# Refining a Nanobody Against a DUF433 Protein

The target is a bacterial protein containing a DUF433 domain. The site considered here spans helices and loops, and mixes charged side chains with methionine, proline and tyrosine.

Target sequence: MATAGEADLSRITVVPGQRSGQPCIRGLRVTVWDVLDMLASGMTEDEILRDYPYLEKADFPAVYAYASQTGRERILR

Starting nanobody: EVQLLESGGGLVQPGGSLRLSCAASGFNIRFYAMSWVRQAPGKGPEWVSGIEAFDDETYYADSVKGRFTISRDNSKNTLYLQMNSLRAEDTAVYYCARVRNPDDIKSPDPDYRGQGTLVTVSS

Predicted structure:
């Protein structure tokens, strides 16, 4: 299973005016948090890729790495 | 299994109002862009309104802007279309739809749609 060890953080983009400046995936309107919310609801990566065909397998390690780094640094509000 | 069930259609006089509902099952509507598409007799499908996944940004066709309001209640997994100031040209079967490509929310070509609910606007 290719996960955080293959993460490419350049896949995470911030576009002013898009999703209020939240981190998105490769300029798409899908945010890191949207992907994490789908996974938390019980969807698998394969189910997400089926329903969001513009997402790629390699996007998930980037999401996980971004969230892990950001969450560890921003536990406090 | 994805299912969408529209309701609330009926016969109404010009200037009247209707509220359409769409009960969704088999998926969480919070995670998907949703839309209403209508089809008048003898015409092709026409996109009416859309609502983005997650942040609920809304869009309307020029022909309905200011008269129709799309919304959803994520706790009930239900999409709504409030239709005010109805006109004869609004007569159509209205379909609740799950958007295939969220970058093209205004497409009349959905991933899934329901059976539709008929709205007839006539004197």
């Amino acid at each position: 299973m290719a996960t955080a060890g293959e993460a490419d953080l350049s896949r995470i983009t911030v576009v002013p005016g898009q999703r209020s400046g939240q981190p998105c995936i490769r300029g798409l309107r899908v945010t890191v948090w949207d992907v994490l919310d789908m996974l938390a609801s019980g969807m698998t990566e394969d189910e997400i890729l089926r329903d969001y065909p513009y997402l790629e397998k390699a996007d998930f390690p980037a999401v996980y790495a971004y969230a892990s780094q950001t969450g560890r640094e921003r536990i406090l509000r | 299994e994805v299912q969408l069930l529209e309701s609330g259609g009926g016969l109404v006089q010009p200037g009247g109002s209707l509220r359409l509902s769409c009960a969704a099952s088999g998926f969480n509507i919070r995670f998907y862009a949703m839309s209403w598409v209508r089809q008048a007799p003898g015409k092709g499908p026409e996109w009416v309104s859309g609502i983005e996944a997650f942040d609920d940004e809304t869009y309307y066709a020029d022909s309905v802007k200011g008269r129709f309001t799309i919304s959803r209640d994520n706790s009930k997994n239900t999409l709504y279309l409030q239709m005010n100031s109805l006109r004869a040209e609004d007569t159509a079967v209205y379909y609740c739809a799950r958007v295939r490509n969220p970058d093209d929310i205004k497409s009349p070509d959905p991933d899934y749609r329901g059976q539709g609910t008929l709205v007839t606007v006539s004197s």

Residues belong to the binder unless assigned to the target, and numbering is sequential along each chain. All structures and binding effects are computed, and none has been tested experimentally. Each design applies its swaps to the running best, initially the starting nanobody.

## 1. Phe31 to Ile

The predicted result of swapping Phe31 to Ile is a loss of binding. In CDR1, the first binding loop, Phe31 rests against target Asp37, Met38 and Ser41 and makes a backbone hydrogen bond with target Tyr52. The variant has no reliable pose, but a smaller, branched side chain probably cannot cover the same surface. Phe31 stays.

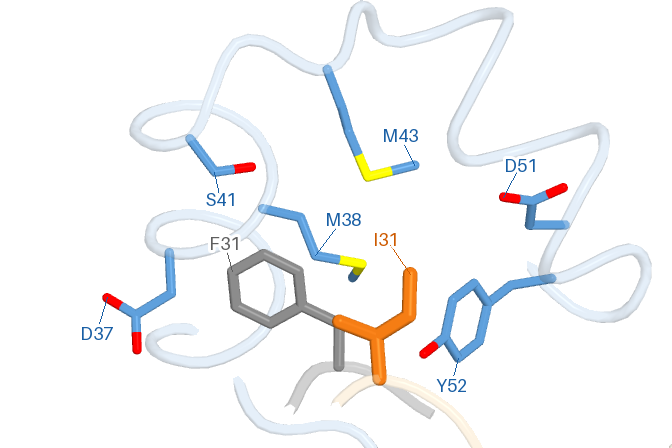
Phe31 to Ile, with the old side chain gray, the new one orange, and target residues including Asp37, Met38, Ser41 and Tyr52 blue. In every panel, a dashed line is a polar contact in that particular model; the text follows the consensus of the predictions, so the two can differ.

## 2. Tyr32 to Val and Phe54 to Pro

This design swaps Tyr32 to Val and Phe54 to Pro, and its modeled binding is weaker than that of the running best. Tyr32 in CDR1 hydrogen-bonds to target Asp51, while Phe54 in CDR2 lies against target Asp34 and Met38. The variant cannot be placed confidently. Losing either ring could matter, as could proline's backbone restriction, and neither swap is kept.

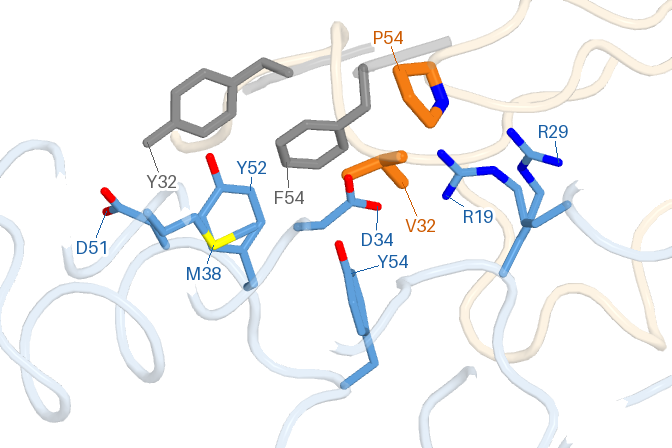
Tyr32 to Val and Phe54 to Pro, with target Asp34, Met38 and Asp51.

## 3. Glu57 to Ile

For Glu57 to Ile, the prediction is essentially unchanged binding. Glu57 in CDR2 forms a salt bridge with target Arg29, which isoleucine only grazes. This suggests that the bridge contributes little on balance. The running best stands.

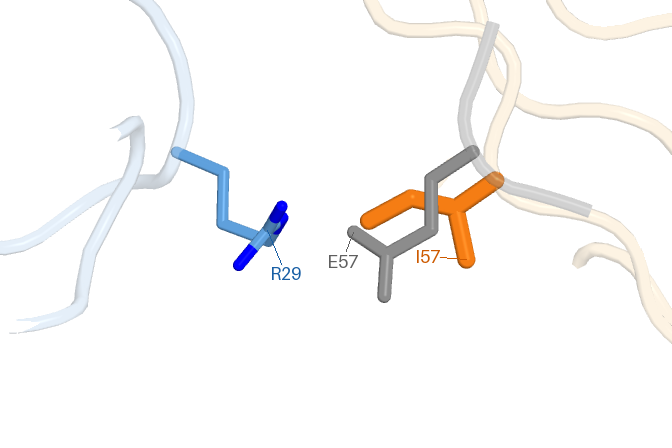
Glu57 to Ile beside target Arg29.

## 4. Asn28 to Ile and Asn101 to Phe

If you swap Asn28 to Ile and Asn101 to Phe, predicted binding goes up. Neither asparagine has a steady target contact. Now Ile28 in CDR1 brushes target Ser41, Phe101 in CDR3 packs against target Tyr54, and Phe31 also reaches target Met43. Added nonpolar contact plausibly explains the gain, although the swaps are not tested separately. Both carry forward.

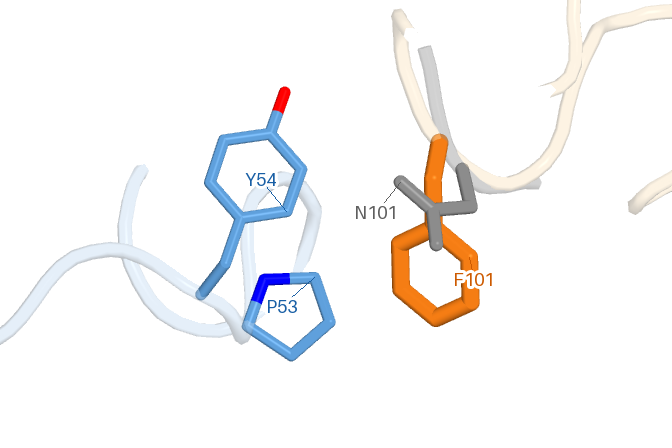
Asn101 to Phe, with target Pro53 and Tyr54.

## 5. Phe54 to Tyr and Pro102 to Ile

Relative to the running best, swapping Phe54 to Tyr and Pro102 to Ile makes the computed interaction weaker. Tyrosine adds a hydroxyl to the ring that meets target Asp34 and Met38, while isoleucine replaces a rigid CDR3 residue resting on target Tyr54. Either could disturb the fit, but no dependable pose shows how. Both are discarded.

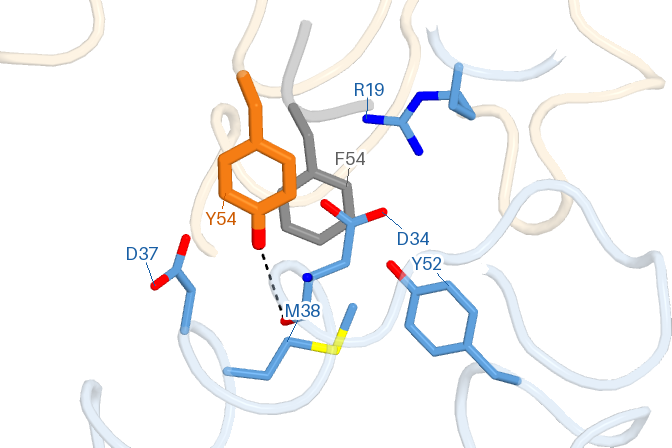
Phe54 to Tyr, with target Asp34, Met38 and their neighbors.

## 6. Arg100 to Lys and Pro110 to Ala

Here Arg100 to Lys and Pro110 to Ala are examined, and modeled binding is enhanced. Neither original CDR3 residue engages the target steadily. Lys100 now lies against target Pro53, and Arg98 gains a salt bridge with target Asp51. Ala110 makes no lasting contact, though it might let the loop settle differently. The pair is kept, with the credit unresolved.

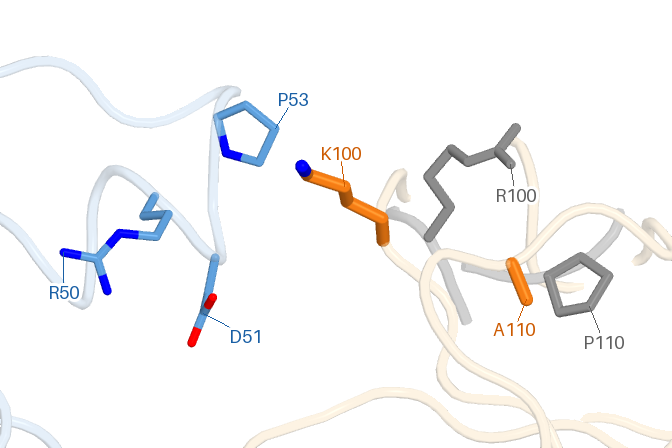
Arg100 to Lys and Pro110 to Ala, with target Arg50, Asp51 and Pro53.

## 7. Phe54 to Arg

The predicted result of swapping Phe54 to Arg is a large loss of binding. The ring that covers target Asp34 and Met38 gives way to a flexible, charged chain, and no trustworthy pose emerges. Arginine might seem a partner for the aspartate, but lost packing and repulsion from target Arg19 and Arg29 may outweigh that attraction. Phe54 stays.

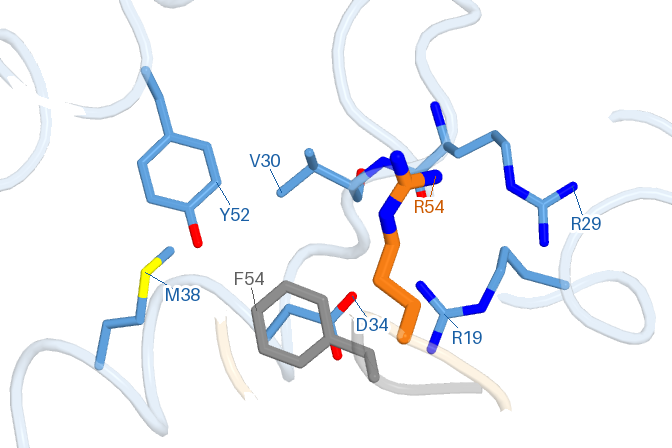
Phe54 to Arg laid onto the earlier design's pose, with target Arg19, Arg29, Asp34 and Met38.

## 8. Ile29 to Val and Phe101 to Asp

This design swaps Ile29 to Val and Phe101 to Asp, and its computed binding is weaker than that of the running best. Position 29 in CDR1 has no steady contact either way. Phe101 by now rests on target Pro53, a contact that aspartate loses. Packing also lapses between Phe31 and target Met43, Tyr32 and target Tyr52, and Lys100 and target Pro53. The missing ring seems the likelier cause, and neither swap is kept.

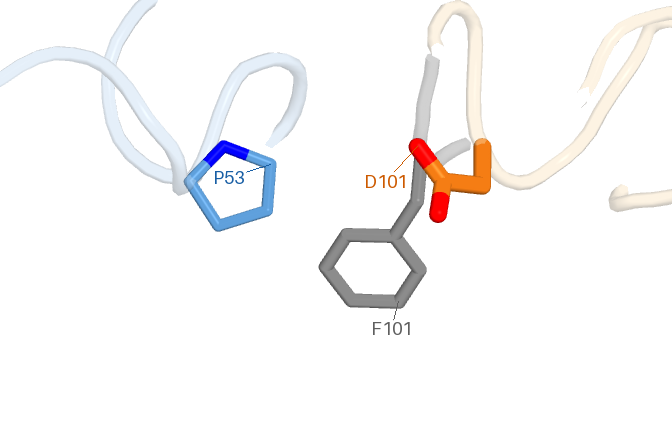
Phe101 to Asp beside target Pro53.

## 9. Tyr32 to Met and Asp55 to Tyr

For Tyr32 to Met with Asp55 to Tyr, the prediction is weakened binding. Met32 still touches target Tyr52 but gives up the hydrogen bond and packing with target Asp51. In CDR2, Asp55 forms salt bridges with target Arg19 and Arg29. Tyr55 lies against both and hydrogen-bonds to the latter, which also loses its bridge to Glu52. Neutral contacts may be poor substitutes for charge pairing, though either swap could be responsible. Both are dropped.

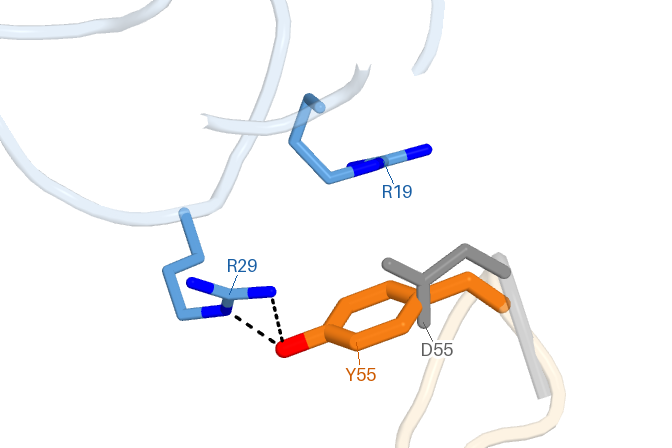
Asp55 to Tyr, with target Arg19 and Arg29.

## 10. Ile105 to Leu

If you swap Ile105 to Leu, expected binding stays about level. Neither isomer holds a target contact from this CDR3 position. Elsewhere, Phe54 gains packing against target Tyr52 and Glu52 loses its bridge to target Arg29, with no evident net effect. Ile105 stays.

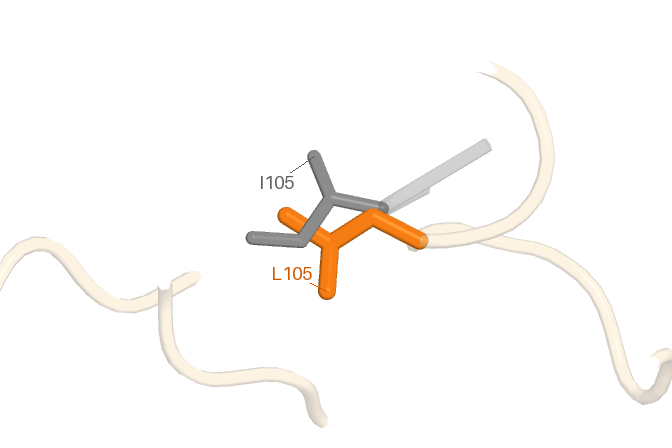
Ile105 to Leu, with no target residue close enough to draw.

## 11. Val99 to Ile

Relative to the running best, Val99 to Ile makes the predicted interaction stronger. This CDR3 position has no steady target contact before or after, and Tyr32 loses its packing against target Tyr52, so the contacts do not explain the gain. The larger side chain may support the loop internally. Ile99 carries forward.

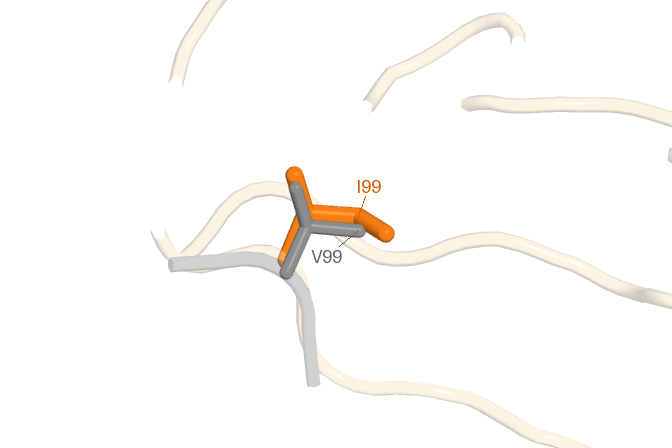
Val99 to Ile, with no target residue in drawing range.

## 12. Glu52 to Met and Pro108 to Val

Here Glu52 to Met and Pro108 to Val are examined, and computed binding is diminished. Methionine loses the packing and salt bridge that Glu52, in CDR2, makes with target Arg29. Position 108 in CDR3 has no steady contact either way. Arg98 also loses its bridge to target Asp51, while Phe54 picks up target Tyr52. Since design 10 tolerates losing the Glu52 bridge, a shift in CDR3 may contribute. Neither swap is kept.

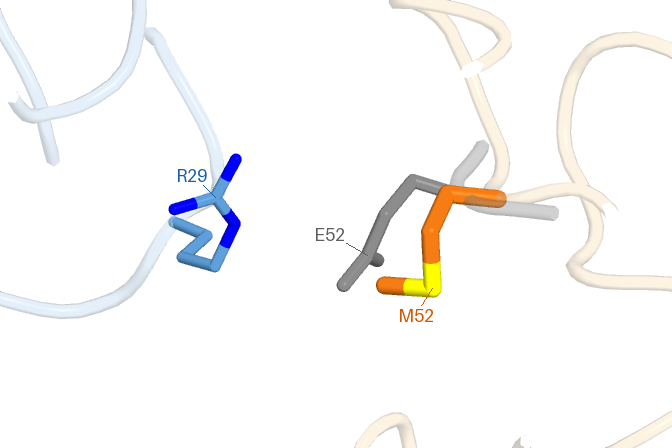
Glu52 to Met beside target Arg29.

## 13. Asp104 to Leu

The predicted result of swapping Asp104 to Leu is no appreciable change in binding. Neither side chain engages the target steadily, which may explain why this CDR3 position tolerates such different chemistry. Asp104 stays.

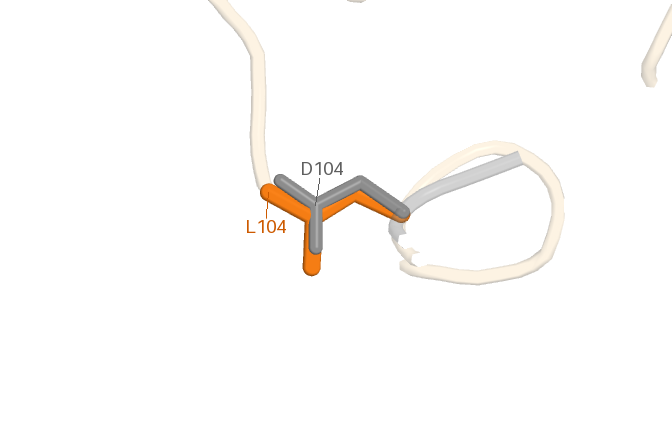
Asp104 to Leu, with no target residue near enough to show.

## 14. Phe101 to Asp

This design swaps only Phe101 to Asp, and its modeled binding is far weaker than that of the running best. Position 101 and Lys100 both lose contact with target Pro53, and the bridge from Arg98 to target Asp51 disappears. Unlike design 8, this isolates the swap. A short, charged side chain suits proline's nonpolar ring poorly, and phenylalanine may also hold its neighbors in place. Phe101 stays.

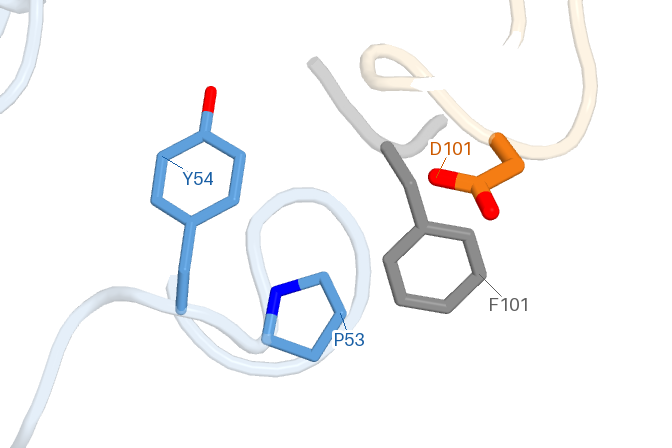
Phe101 to Asp, with target Pro53 and Tyr54.

## 15. Glu57 to Ile

For Glu57 to Ile in the current background, the prediction is about the same binding. As in design 3, the salt bridge with target Arg29 becomes a glancing contact, and this time Phe54 gains packing against target Tyr52. The bridge again appears dispensable, perhaps because Asp55 pairs with the same arginine. The running best stands.

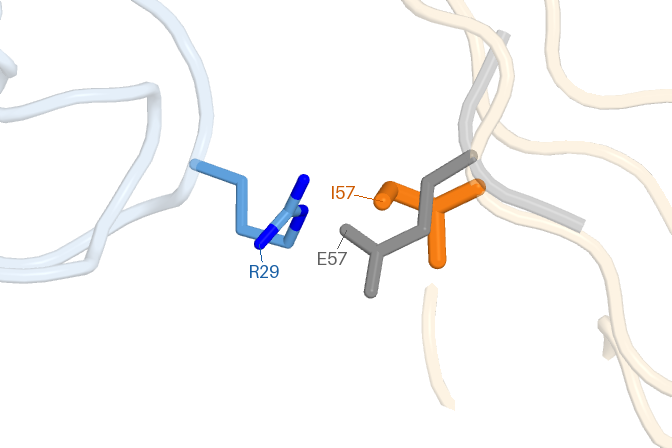
Glu57 to Ile, with target Arg29.

## 16. Lys100 to Arg and Phe101 to Asp

If you swap Lys100 to Arg and Phe101 to Asp, predicted binding goes down sharply. Both positions leave target Pro53, and Arg100 only skims target Arg50 and Asp51. Glu52 and Arg98 lose their salt bridges, although Phe54 reaches target Tyr52. Asp101 alone causes a large loss in design 14, so little can be concluded about Arg100. Both swaps are discarded.

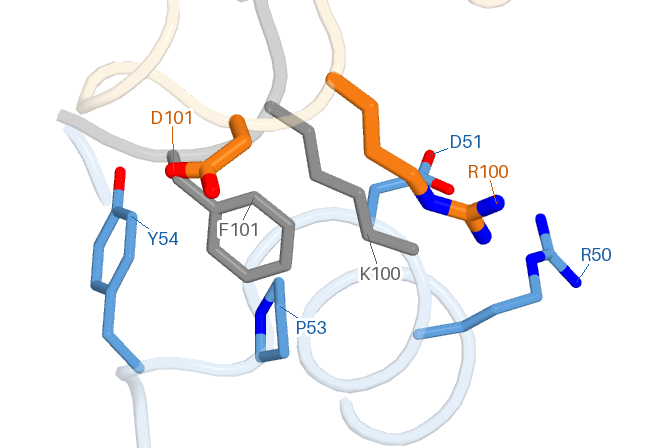
Lys100 to Arg and Phe101 to Asp, with target Arg50, Asp51, Pro53 and Tyr54.

## 17. Asp56 to Gly

Relative to the running best, Asp56 to Gly makes the modeled interaction stronger. Neither residue has a steady target contact, so direct interactions offer no explanation. Glycine may ease the CDR2 turn or reduce repulsion between neighboring acidic residues. Gly56 is kept.

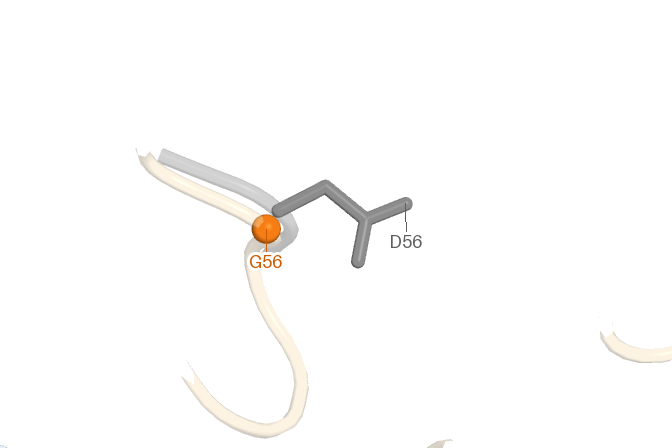
Asp56 to Gly, with no target residue close enough to appear.

## What the target wants from a binder

Design 17 is the overall best: EVQLLESGGGLVQPGGSLRLSCAASGFIIRFYAMSWVRQAPGKGPEWVSGIEAFDGETYYADSVKGRFTISRDNSKNTLYLQMNSLRAEDTAVYYCARIKFPDDIKSPDADYRGQGTLVTVSS

It carries Asn28 to Ile, Asp56 to Gly, Val99 to Ile, Arg100 to Lys, Asn101 to Phe and Pro110 to Ala. Its predicted binding is far better than that of the starting nanobody, and its interface is modeled with moderate confidence.

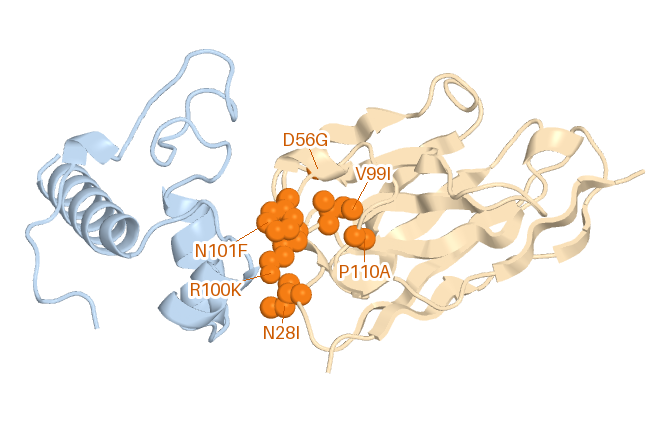
The final complex, with the target pale blue, the binder pale orange, and side chains that differ from the start as orange spheres.

The predictions favor phenylalanine at positions 31 and 54, against the helical surface around target Met38, and at position 101, against target Pro53. Lys100 also rests on that proline and hydrogen-bonds to the backbone of target Arg50, while Pro102 meets target Tyr54, though neither position is tested alone.

Around this packing, the favored design matches polar groups. Asp55 pairs with target Arg19 and Arg29, Arg30 with target Asp37, and both Arg98 and Tyr32 with target Asp51. Their individual contributions are not isolated, and Glu57 suggests that a salt bridge can be expendable. Ile99 and Gly56 are favored without steady target contact, while positions 104 and 105 tolerate leucine.

The predictions argue most strongly against arginine at 54 and aspartate at 101, each of which puts a charge in place of a packing ring. They also disfavor isoleucine at 31, where nonpolar character alone appears insufficient.